The target is hydroxymyristoyl-ACP dehydratase from Bacteroidota.

Target sequence: MKVKDFRITGVIPQRSPIVMVDELTYCDEYSATTKFCIESDNIFCENNFFQEVGIIENIAQTAAAMSGHKLLLNNQPIKLGFIGAIKNLHVYRLPIVFSTIETTVTIENKVMNVQFIKGIVRVGDNIIAECEMKIFLEE

Starting nanobody binder, numbered sequentially along the chain: QLQLVESGGGLVQAGGSMRLSCAASRNIRLYIMGWHRQAPGKQRELVAKIVGRNTDYADSVKGRFTISRDNTKNTVYLQMNSLKVEDTAVYYCAARLGIQGQVYWGQGTQVTVSS

Folding the sequences together gives this model.
Amino acid sequence: MKVKDFRITGVIPQRSPIVMVDELTYCDEYSATTKFCIESDNIFCENNFFQEVGIIENIAQTAAAMSGHKLLLNNQPIKLGFIGAIKNLHVYRLPIVFSTIETTVTIENKVMNVQFIKGIVRVGDNIIAECEMKIFLEE
Amino acid sequence: QLQLVESGGGLVQAGGSMRLSCAASRNIRLYIMGWHRQAPGKQRELVAKIVGRNTDYADSVKGRFTISRDNTKNTVYLQMNSLKVEDTAVYYCAARLGIQGQVYWGQGTQVTVSS
């Protein structure tokens, strides 16, 4: 499913300064992709590099945007989600400020209110980070 | 699941120093770690937090308190200098995975600052 330019604030509850996604650019039943331009004053940047904690937050918010998009289409209120676990985190490089990261999350499994997702973060065509996440959604 | 145990509290005279420790039951590298405190009859308040190497402090403790972490020991510290009677509280270690994650709390350690 092609996603038109939705404002990210319509699909996730987070607001500045804790928003780590800019646009939801693709979303279907099992996956979503976002873009995020890293600004120099981002709270997770240090020495001009976006840190690992920022990367995992960006992945989690991409998963939240996927869930929020479905809820919005069904006229349901958006739900809070939180990271339950992170596995197999590989950060090949930290993205520099002003670069744009593109993050794709894919649902590998769902059990009740828990999503198991694979996250892949790119700068251009280059994968810079990946992990698996367990995300708990508010009921 | 994540367990946090604080230590290092006790009685100290105003102007003194004290170092609190928080031992975690597992690796804390990706956690946002922090210290909160609760004085009698008051709400629990954030004192300090650390995300990677970025630190943030409540205005009331800036310049006097320092948060640090040792990921190889799964331990977070709060160095408290120039202590005031107003710093008397139960101090809680906190951990969170992601900005909106479940907060894991320690049991707390009492710090009492006497005049």

Every structure and outcome here comes from computation, not measurement.

## Trial 1

Binder R29 in CDR1 forms a salt bridge with target E52, and binder R53 in CDR2 forms one with target E46. Were the binder to carry R29F and R53Y, how would it fare against its parent, the starting design?

Prediction: Likely worse. The variant has no reliable pose. Aromatic rings cannot replace the positive charges facing these glutamates, which may explain the loss, though neither edit is tested alone.

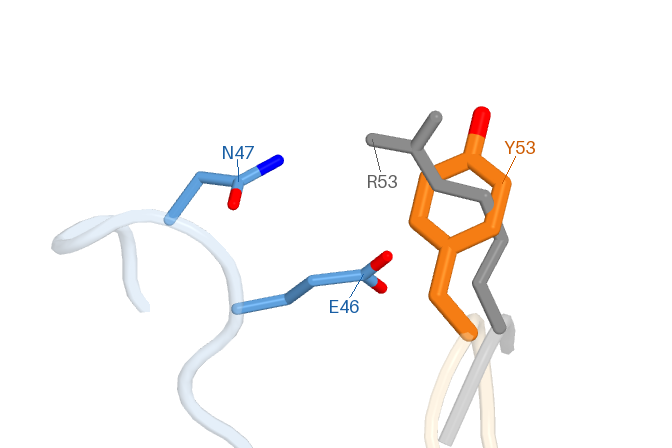
R53Y overlaid on the parent's pose near target E46 and N47, with the old side chain gray, the new one orange and target residues blue. Dashes in these pictures mark polar contacts in a single prediction; the text goes by what most predictions agree on, which may be fewer bonds.

## Trial 2

Binder G98 in CDR3 only grazes target E57 and I83. Is G98A a good or bad idea for binding?

Prediction: A bad idea; binding is expected to drop. The variant cannot be placed with confidence. Even a methyl group may crowd this spot, or the loop may need glycine's flexibility.

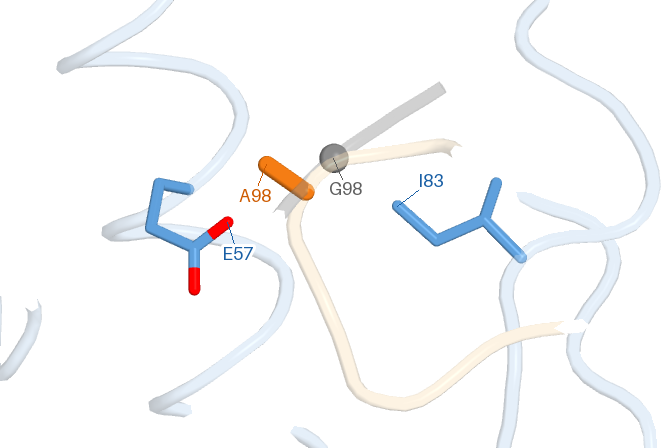
G98A beside target E57 and I83.

## Trial 3

Binder G101 in CDR3 brushes target F82. Will the target be bound less tightly after G101Y?

Prediction: Yes, less tightly in the model. No dependable pose emerges, so the cause is uncertain, but a bulky ring may disturb the loop's shape.

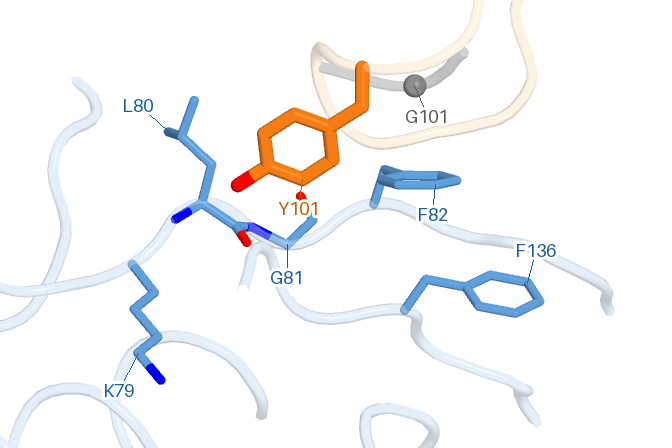
G101Y overlaid on the parent's pose near target K79, L80, G81, F82 and F136.

## Trial 4

Binder G98 still rests lightly against target E57 and I83. Does the G98T variant show enhanced affinity over the parent?

Prediction: No, computed affinity is diminished, and the pose is uncertain. Threonine offers a hydroxyl but, like alanine, adds bulk and restricts the backbone, either of which could be responsible.

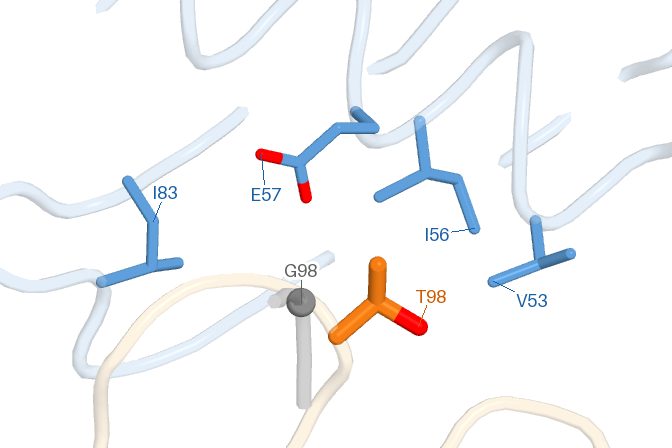
G98T among target V53, I56, E57 and I83.

## Trial 5

In the binder's CDR3, G98 skims target E57 and I83, while V103 has no lasting contact. With G98T and V103H, how would the binder compare with the parent?

Prediction: Likely worse. There is no trustworthy pose. G98T already loses alone; V103H does not rescue it, and its own effect is unknown.

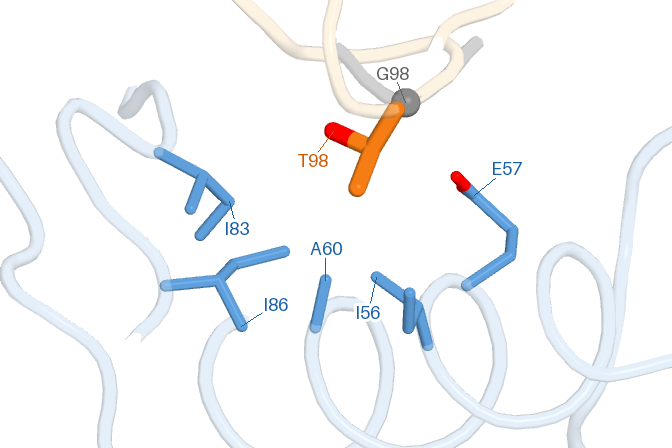
G98T with target I56, E57, A60, I83 and I86.

## Trial 6

Binder L97 in CDR3 nestles against target I83 and I86. Is L97D a good or bad move for binding?

Prediction: A bad move; predicted binding falls. The variant finds no convincing placement. Aspartate probably removes hydrophobic packing and puts a charge against isoleucines that cannot compensate for it.

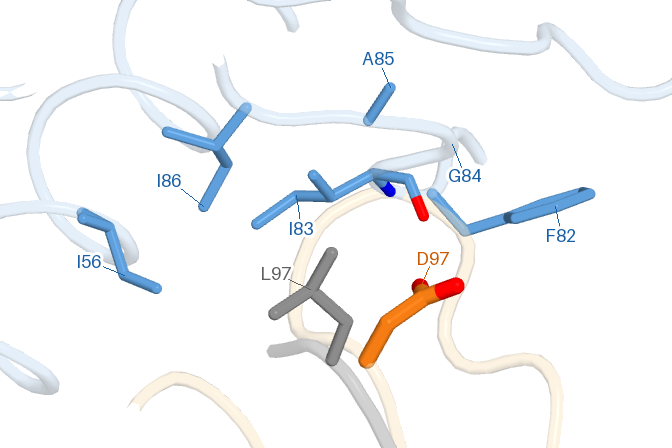
L97D overlaid on the parent's pose near target I56 and F82 through I86.

## Trial 7

Binder N54 in CDR2 hydrogen-bonds to the backbone of target I43 and C45. Binder I99 in CDR3 lies against target I18, F44 and E57, with a hydrogen bond from its backbone to E57. Will the target be held less tightly after N54R and I99L?

Prediction: No, it is modelled as more tightly held, and this variant becomes the parent. Binder R54 trades the old hydrogen bonds for packing against target I43, while binder L99 keeps isoleucine's contacts. Binder R53 leaves target E46, leaning on target D41 and hydrogen-bonding to the S40 and D41 backbone. Either the rearranged CDR2 contacts or leucine's different branching could help; the trial does not separate them.

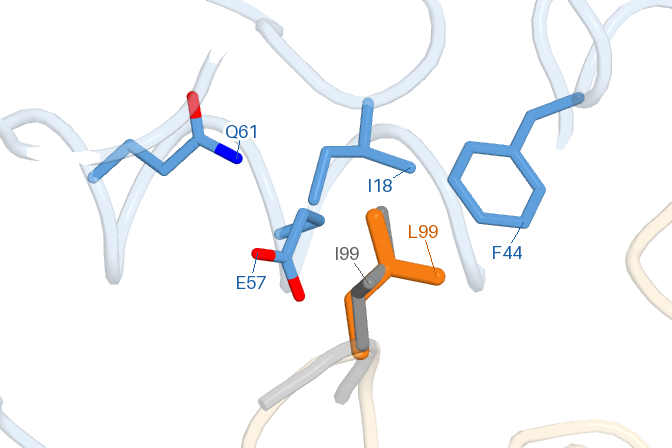
I99L beside target I18, F44, E57 and Q61.

## Trial 8

In this parent, binder R29 leans on target E52, and binder G98 grazes target I56, E57 and I83. Do R29G and G98P enhance affinity?

Prediction: No, predicted affinity is greatly diminished, with no reliable pose. Glycine removes a contacting side chain and proline constrains CDR3, so either or both may contribute.

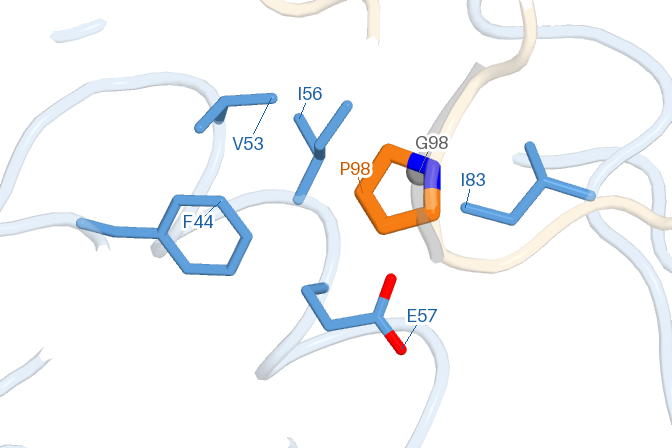
G98P overlaid on the parent's pose near target F44, V53, I56, E57 and I83.

## Trial 9

Binder R53 touches target D41 and I43 and hydrogen-bonds to the target backbone at S40, D41 and I43. Binder L97 rests on target I83 and I86. How would a binder carrying R53Q and L97S fare relative to the parent?

Prediction: Likely far worse. Its placement is unresolved. Serine, like aspartate earlier, probably gives up hydrophobic packing, and losing arginine's reach and charge may add to the cost.

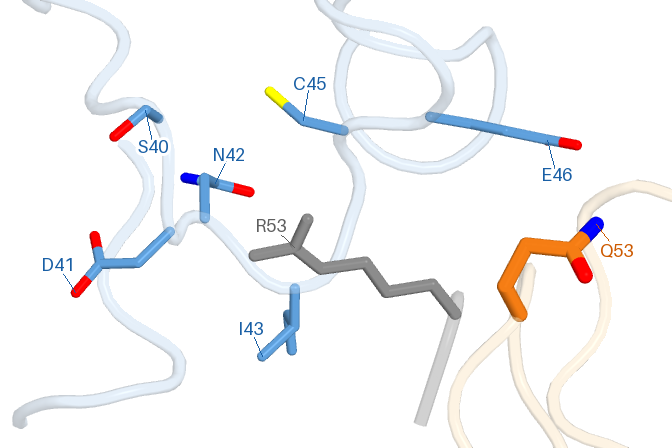
R53Q overlaid on the parent's pose near target S40, D41, N42, I43, C45 and E46.

## Trial 10

Binder G52 in CDR2 makes only faint contact with target I43 and F44. Is G52V a good or bad idea for binding?

Prediction: A good idea; computed affinity rises sharply, and G52V joins the parent. Valine fits against target F44, E46 and Q51, probably filling space that glycine leaves empty. Elsewhere, binder Q102 gains a backbone-to-backbone hydrogen bond with target I83 and contact with target G84, while binder R53 releases target S40 and D41.

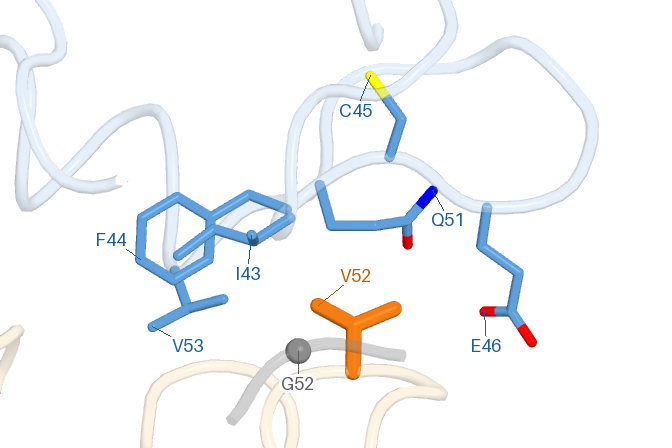
G52V among target I43, F44, C45, E46, Q51 and V53.

## Trial 11

Binder V52 now sits against target F44, E46 and Q51. Will V52L loosen the binder's hold?

Prediction: Yes, a looser hold is expected, so valine stays. Leucine keeps those contacts and also reaches target V53, while binder R53 and R54 gain hydrogen bonds to target E46 and I43, respectively. However, binder Q102 loses target I83 and G84. The longer side chain may shift the binder, trading local gains for a poorer fit elsewhere.

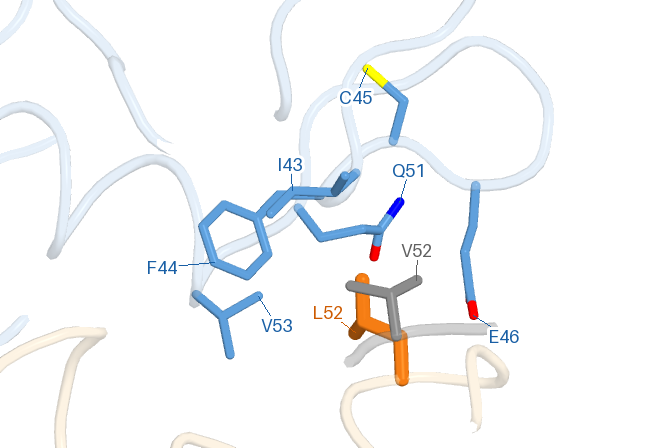
V52L with target I43, F44, C45, E46, Q51 and V53.

## Trial 12

Binder L99 contacts target I18, F44 and E57, and its backbone hydrogen-bonds to E57. Does L99F enhance affinity over the parent?

Prediction: No, modelled affinity is comparable, and leucine stays. Phenylalanine preserves these interactions and adds target I43. The site seems to have room for a ring without rewarding it.

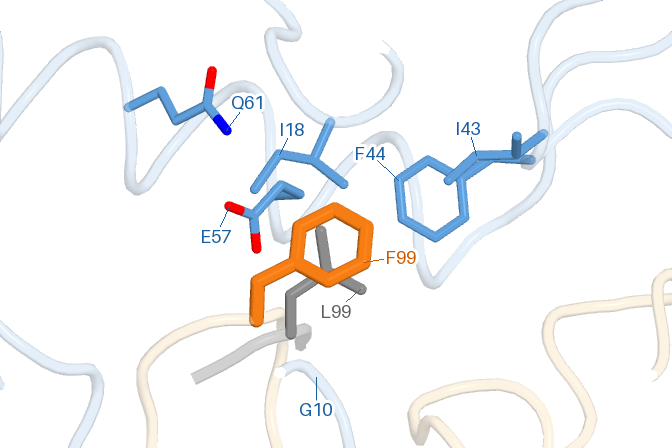
L99F among target G10, I18, I43, F44, E57 and Q61.

## Trial 13

Binder G98 brushes target E57 and I83, and binder L99 meets target I18, F44 and E57. Were the binder to carry G98T and L99I, how would it fare?

Prediction: Likely far worse than the parent. Threonine presses against target E57 and I83, and isoleucine keeps leucine's contacts. Binder I32, R53 and R54 gain interactions with target F44, E46 and N42, respectively, but binder Q102 loses target I83 and G84. Crowding by threonine would fit its earlier results, though L99I may share the blame.

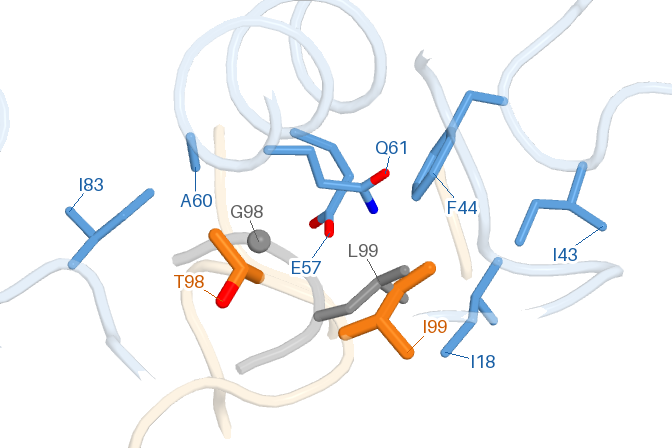
G98T and L99I near target I18, I43, F44, E57, A60, Q61 and I83.

## Trial 14

Binder L99 lies against target I18, F44 and E57, with its backbone hydrogen bond to E57. Is L99P a good or bad move for binding?

Prediction: A bad move; predicted binding drops steeply. Proline lacks a backbone NH, and both the hydrogen bond and the contact with target F44 disappear. Binder Q102 also loses target I83 and G84. These losses probably outweigh a new salt bridge from binder R53 to target E46 and a hydrogen bond from binder R54 to target N42.

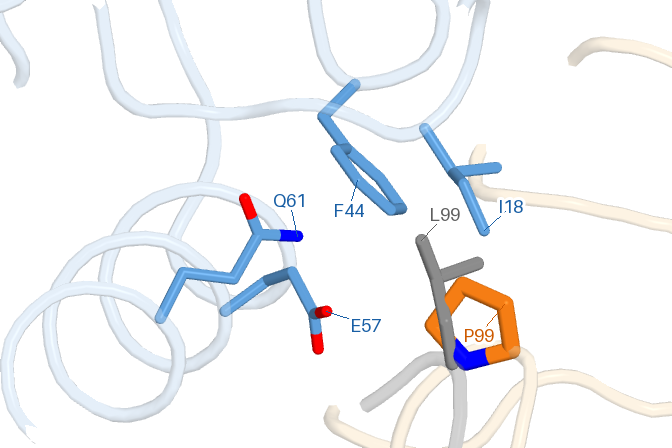
L99P beside target I18, F44, E57 and Q61.

## Trial 15

Binder L30 in CDR1 rests against target E52, I56 and L89. Will the target be bound less tightly after L30F?

Prediction: No, tighter binding is expected, and L30F is kept. Phenylalanine retains target E52 and L89 but loses I56, while binder R29 gains packing against target E52. The broad ring may suit this surface and help seat its neighbor, though the contacts alone do not clearly explain the gain.

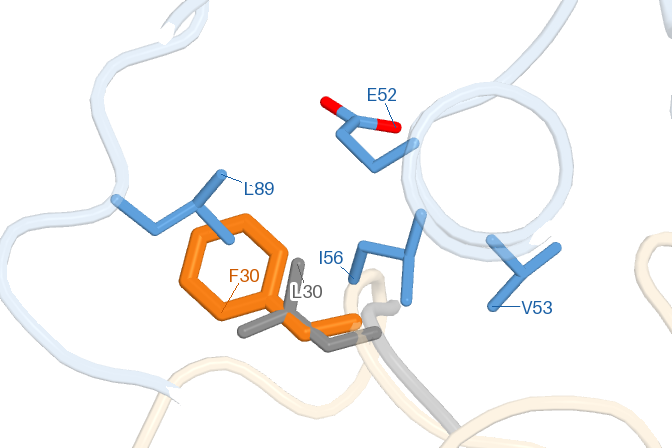
L30F near target E52, V53, I56 and L89.

## What the predictions favor

The best design carries L30F, G52V, N54R and I99L. It is predicted to bind far better than the start, with a confidently modelled interface.

Final sequence: QLQLVESGGGLVQAGGSMRLSCAASRNIRFYIMGWHRQAPGKQRELVAKIVVRRTDYADSVKGRFTISRDNTKNTVYLQMNSLKVEDTAVYYCAARLGLQGQVYWGQGTQVTVSS

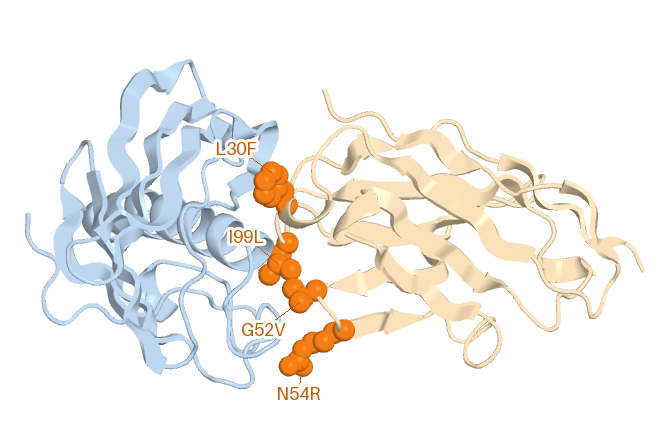
The final complex, with the target pale blue, the binder pale orange and side chains that differ from the start as orange spheres.

The predictions favor hydrophobic side chains of suitable size across the binder's loops: phenylalanine at 30 against target E52 and L89, compact valine at 52 against target F44, and leucine at 97 against target I83, A85 and I86. Binder position 99 takes leucine or phenylalanine against target I18 and F44, with a backbone NH free for target E57.

Around these, the favored design pairs binder R29 and R53 with target E52 and E46, rests binder R54 on target I43, and hydrogen-bonds the backbones of binder Q100 and Q102 to that of target I83.

In the binder, the predictions favor keeping glycine at 98 and 101 and avoiding leucine at 52, aspartate at 97 and proline at 99. Serine at 97 and replacements for R29 or R53 also look unfavorable, though that evidence comes only from paired edits.